The target was DOPA 4,5-dioxygenase.

Target sequence: MTAPRTYKYNSELAPKGFPREFDAHIYFDDSTRSFAASLREKALSAFQGQQVFTGELIPDAVGPHTQPMFEINFPRPLFTDVVLWLVRERGDLSVLVHQLTGDDHYDHTQAALRMGPQVALNYAAL

Starting antibody Fv, with heavy (HC) and light (LC) chains each numbered sequentially: VH: QVQLVQSGAEVKKPGASVKVSCKAFGYDFLDSIIHWVRQAPGQGLEWVGWIYPYRGRTRYAQKFQGRVTMTRDTSISTAYMELSRLRSDDTAVYYCARRTYTGDKFTLSWGQGTMVTVSS VL: DIQMTQSPSSVSASVGDRVTIACQASQYINNYLNWYQQRPGKAPQLLIYAASKLESGVPSRFSGSGSGTDFTLTINSLQPEDFATYYCQQNKNSPLTFGGGTKLEIK

All structures and binding effects described here were computed, and none was measured.

## Variant 1: HC D31Y

The prediction placed HC D31Y below the parent sequence, the best design so far. HC D31, in CDR-H1, had only grazed target R40, F53, T54 and E56. The bulkier tyrosine variant could not be modelled reliably on the target, so no new contact explained the decline.

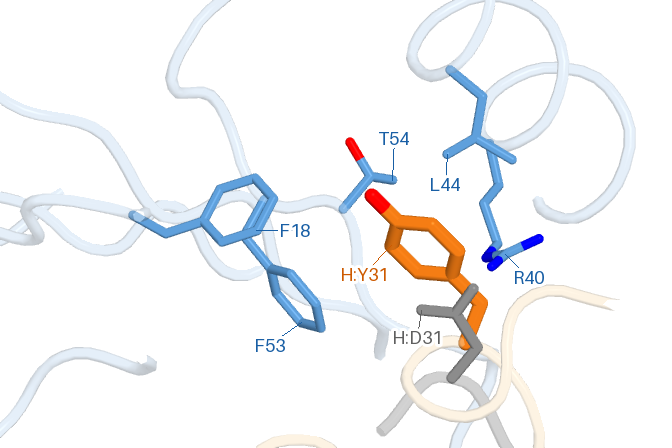
HC D31Y near target R40, F53 and T54, with the old side chain gray, the new one orange and target residues blue. The close-ups each come from a single predicted structure, whose polar contacts are dashed; some don't hold up in repeat predictions, and the text doesn't count them.

## Variant 2: LC S94N

With LC S94N, predicted engagement with the target faded. LC S94, in CDR-L3, had hydrogen-bonded to target D60 through both backbone and side chain. The variant's placement was uncertain, but a longer amide may have been unable to reproduce the geometry of the short hydroxyl.

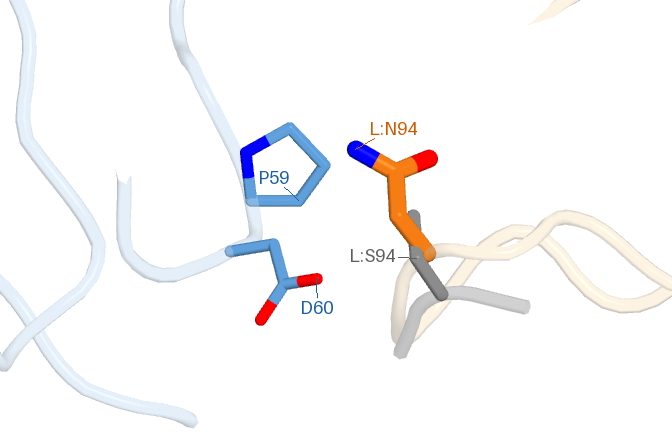
LC S94N beside target P59 and D60.

## Variant 3: HC Y52D/LC N91D

HC Y52D/LC N91D was predicted to lose affinity relative to the parent sequence. HC Y52, in CDR-H2, had rested on target G55, E56 and I58 and hydrogen-bonded to the E56 backbone. LC N91, in CDR-L3, had hydrogen-bonded to target R33.

No dependable complex emerged. Replacing an aromatic ring with a negative charge near target E56 was plausibly costly, although neither substitution was tested alone.

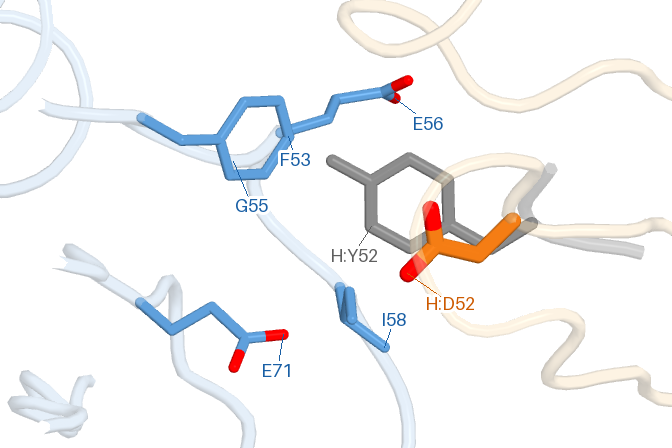
HC Y52D among target G55, E56, I58 and E71.

## Variant 4: HC R55K

Computation ranked HC R55K above the parent sequence, and it was carried forward. HC R55, in CDR-H2, had formed salt bridges with target D23 and E71 and touched target L13, but also lay close to the positive target R20.

Lysine kept both bridges while giving up the L13 contact and the close approach to R20. HC Y54 also gained contact with target Y9. The smaller cationic group probably satisfied the acidic pair with less repulsion.

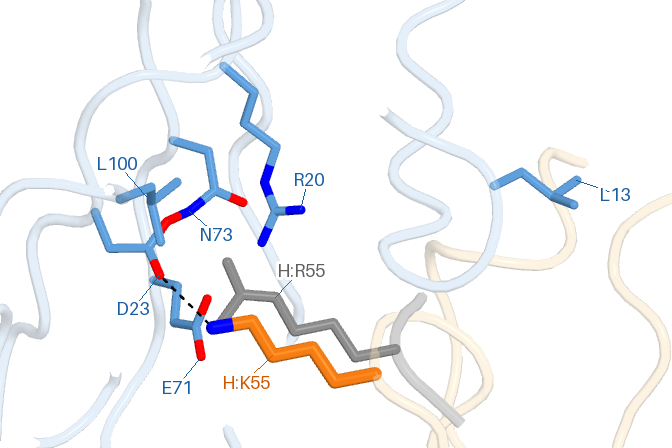
HC R55K with target L13, R20, D23 and E71.

## Variant 5: HC Y54H/R57W

Modelled engagement intensified with HC Y54H/R57W, which became the parent sequence. In CDR-H2, HC Y54 had contacted target Y9, F53 and N73, whereas histidine kept F53 and hydrogen-bonded to target E71. HC R57 had touched only target V62 in the parent, while tryptophan spread across V62, H65 and M69.

Nearby, HC Y52 moved its hydrogen bond from the target E56 backbone to E71, and HC D31 gained contact with target F53 and a backbone bond with E56. Broader nonpolar burial and added bonding around E71 could both have helped, so the credit belonged to the pair.

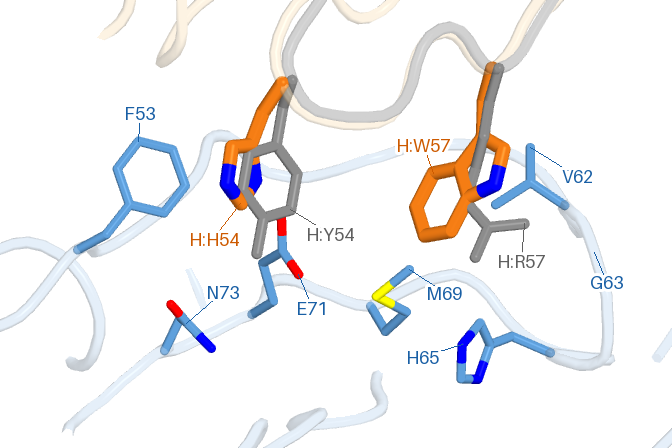
HC Y54H/R57W with target F53, V62, H65, M69 and E71.

## Variant 6: HC K55D

HC K55D was expected to lose a great deal of the parent's affinity. HC K55 had bridged target D23 and E71. Although the variant gave no trustworthy structure, reversing the charge presumably turned that attraction into repulsion among neighbouring carboxylates.

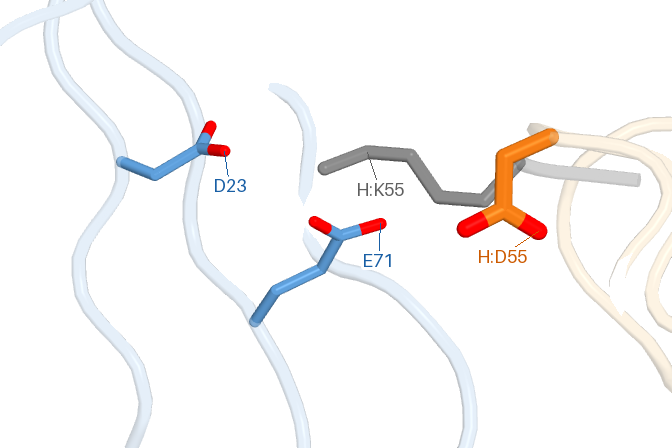
HC K55D laid onto the parent's pose, beside target D23 and E71.

## Variant 7: HC R59H/F106R

The calculation put HC R59H/F106R far below the parent sequence. HC R59, in CDR-H2, had formed a salt bridge with target D60, and HC F106, in CDR-H3, had lain against target R33 and L57.

The new arrangement was unresolved. A mostly neutral histidine probably forfeited the bridge, and arginine may have been repelled by target R33, but the two effects could not be separated.

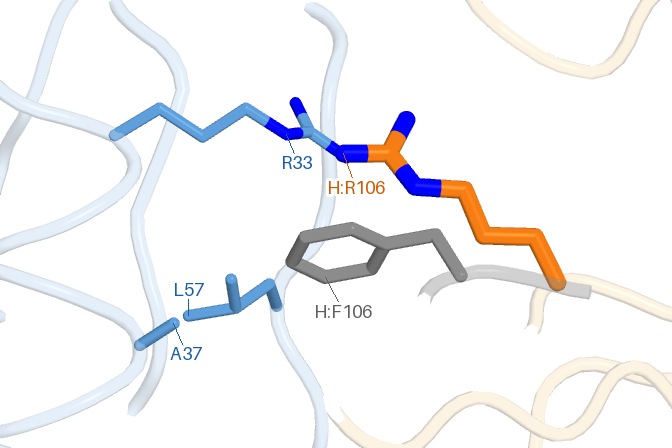
HC F106R near target R33, A37 and L57.

## Variant 8: HC D31Y/R59Y

Predicted engagement remained about steady with HC D31Y/R59Y, and the parent sequence was retained. HC Y31 kept the aspartate's contact with target F53 and backbone bond with E56, and added target K8 and G55. HC Y59 still touched target D60 but lacked the salt bridge.

Elsewhere, HC W57 reached target G63, HC W50 lost its hydrogen bond to target D60, and HC L30 and H54 left target F53. Gains and losses may have cancelled. HC D31Y alone had fared worse, but on a different parent, so that result did not isolate its effect here.

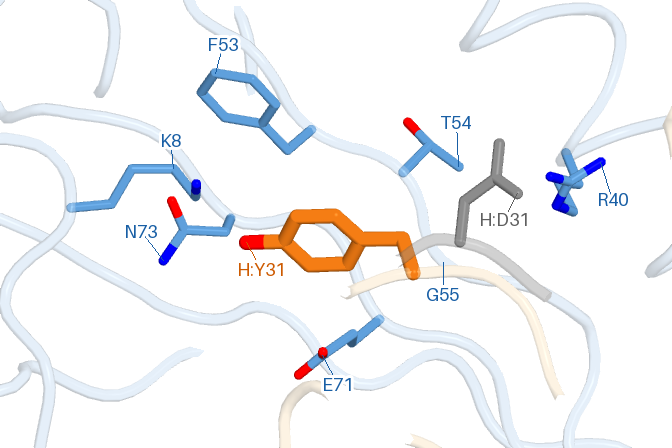
HC D31Y with target K8, F53 and G55.

## Variant 9: HC Y52W

HC Y52W lost computed affinity relative to the parent sequence. Tyrosine had contacted target I58 and E71 and hydrogen-bonded to E71. Tryptophan extended the contact to target G55 and E56 but lacked that bond.

HC L30 and D31 also lost target F53, and the backbone bond between HC D31 and target E56 disappeared. New hydrogen bonds from HC R99, HC Y101 and LC Y32 apparently did not compensate. The larger ring may have gained its surface by displacing CDR-H1.

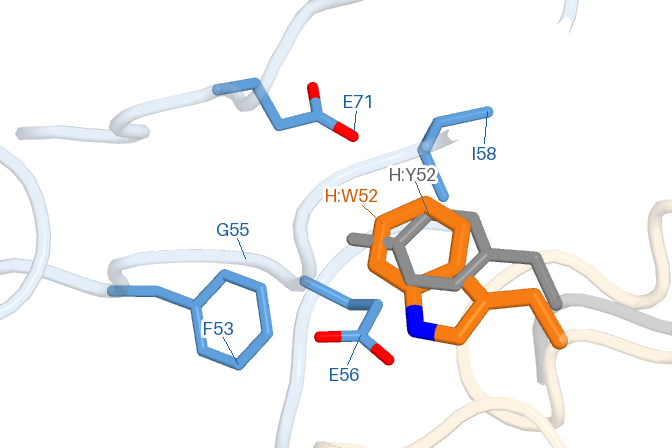
HC Y52W among target F53, G55, E56, I58 and E71.

## Variant 10: HC D31A

HC D31A came out above the parent sequence in the prediction and was kept. Like aspartate, alanine touched target F53 and made a backbone bond with target E56, while HC Y101 lost contact with target R40.

These contacts did not explain the gain. Possibly a methyl group was cheaper to bury than a carboxylate beside an aromatic ring and an acid, while avoiding the bulk of tyrosine.

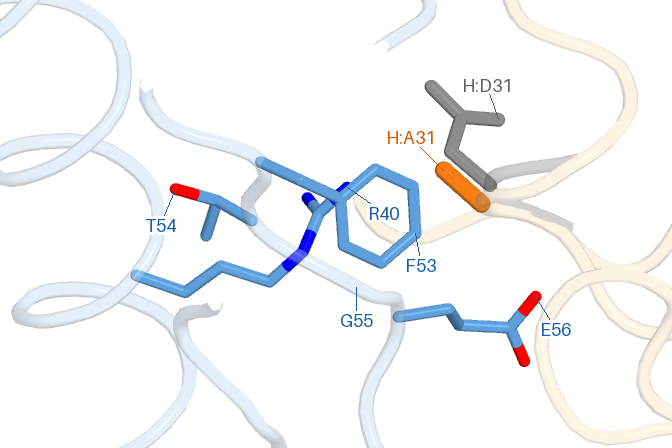
HC D31A near target R40, F53 and E56.

## Variant 11: LC N91R

With LC N91R, modelled engagement weakened relative to the parent sequence. Asparagine had hydrogen-bonded to target R33 through backbone and side chain. Arginine kept only the backbone bond and brought a positive charge close to R33. HC Y101 gained a hydrogen bond to that residue as HC F106 lost contact with it. Trading a polar partner for a repelling one was the likely cost.

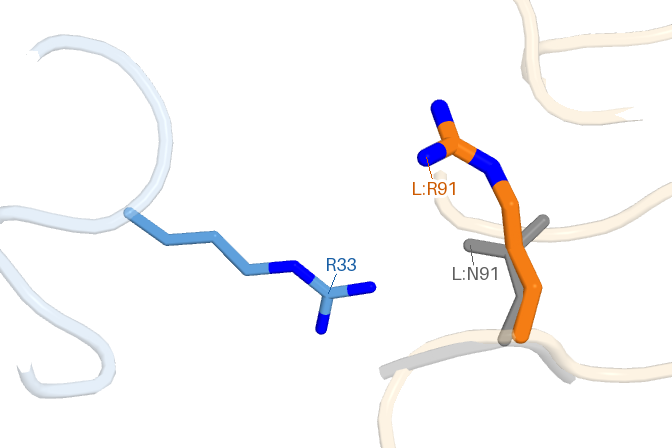
LC N91R beside target R33.

## Variant 12: HC F106E/LC Y32F

HC F106E/LC Y32F was predicted to keep roughly the affinity of the parent sequence and was not adopted. HC F106 had leaned on target R33 and A37, whereas glutamate formed a salt bridge with R33. In CDR-L1, LC F32 touched target R33 as tyrosine had, while LC N91 lost its side-chain bond to it. The new bridge may only have repaid the lost packing and hydrogen bond.

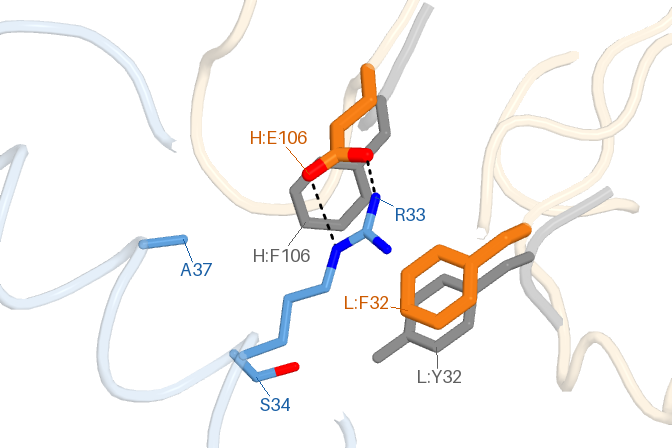
HC F106E/LC Y32F with target R33, S34 and A37.

## Variant 13: HC W57L/LC S94Y

Computation placed HC W57L/LC S94Y far below the parent sequence. Where HC W57 had covered target V62, H65 and M69, leucine reached only V62. LC Y94 lay against target P59 and D60 without the serine's hydrogen bond to D60.

HC W50 also lost its hold on target D60 and HC K55 its packing against target E71, though HC Y101 regained target R40. Reduced coverage and disruption around D60 were both plausible causes, in unknown proportions.

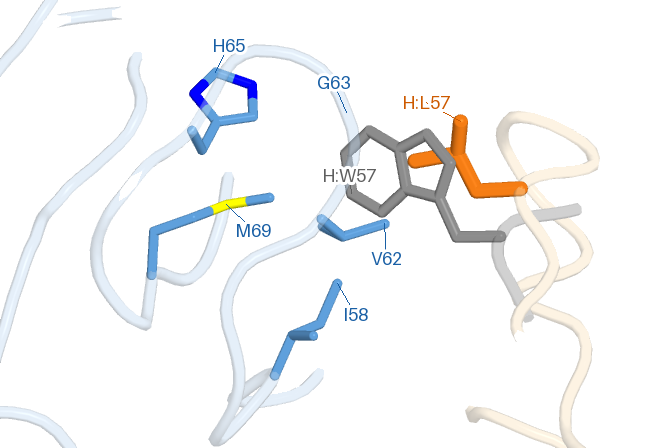
HC W57L near target V62, H65 and M69.

## Variant 14: HC I33P

Predicted engagement strengthened with HC I33P, which replaced the parent sequence. HC I33, in CDR-H1, had contacted target E56 and I58 and made a backbone hydrogen bond to E56. Proline, which has no backbone NH, kept only the packing against E56.

The gains appeared in CDR-H3. HC R99 hydrogen-bonded to the target L57 backbone and no longer lay close to the positive target R33. HC Y101 gained contact with R33 and a backbone bond to target E56. Meanwhile, HC F106 lost its packing and LC K92 its backbone bond with R33. Proline may have helped indirectly, by stiffening CDR-H1 or letting CDR-H3 settle differently.

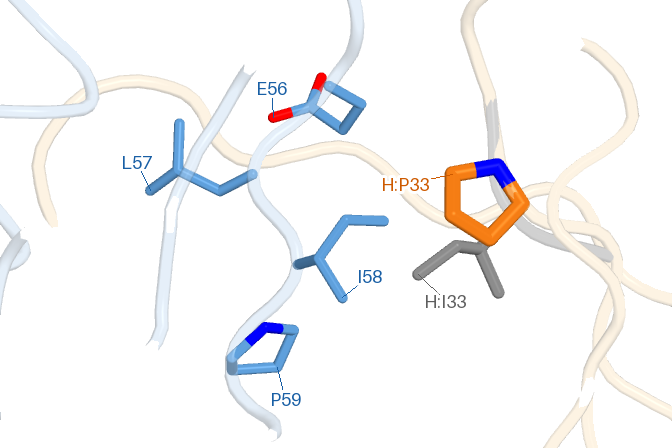
HC I33P with target E56, L57, I58 and P59.

## What the predictions favored

The best design carried HC D31A/I33P/Y54H/R55K/R57W with an unchanged LC. Its predicted binding was far better than that of the start, and its interface was modelled with confidence.

Final sequence: VH: QVQLVQSGAEVKKPGASVKVSCKAFGYDFLASPIHWVRQAPGQGLEWVGWIYPHKGWTRYAQKFQGRVTMTRDTSISTAYMELSRLRSDDTAVYYCARRTYTGDKFTLSWGQGTMVTVSS VL: DIQMTQSPSSVSASVGDRVTIACQASQYINNYLNWYQQRPGKAPQLLIYAASKLESGVPSRFSGSGSGTDFTLTINSLQPEDFATYYCQQNKNSPLTFGGGTKLEIK

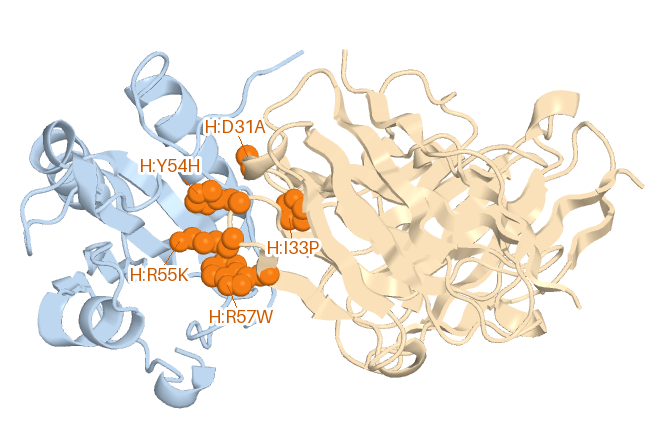
The final complex, with the target pale blue, the binder pale orange and side chains differing from the start as orange spheres.

The predictions favored a positive charge at HC 55 facing target D23 and E71, with lysine preferred to arginine. Hydrogen-bonding rings at HC Y52 and H54 also met target E71, and the broad aromatic HC W57 covered target V62, H65 and M69, although HC 54 and 57 were never changed alone. In CDR-H1, small, neutral A31 and rigid P33 were preferred along target F53 and E56.

The best model also held target D60 through HC W50, cationic HC R59 and small, polar LC S94. Neutral LC N91 hydrogen-bonded to target R33, LC K92 paired with target D30, and HC R99 and Y101 lay along target L57 and P59.

The predictions disfavored an acid at HC 55, arginine at LC 91, and extra bulk at HC 52 or LC 94. Paired substitutions also cautioned against an acid at HC 52, a cation at HC 106 and a smaller side chain at HC 57. Overall, they favored matched charges and side chains that fitted without disturbing the hydrogen bonds around target D60 and E71.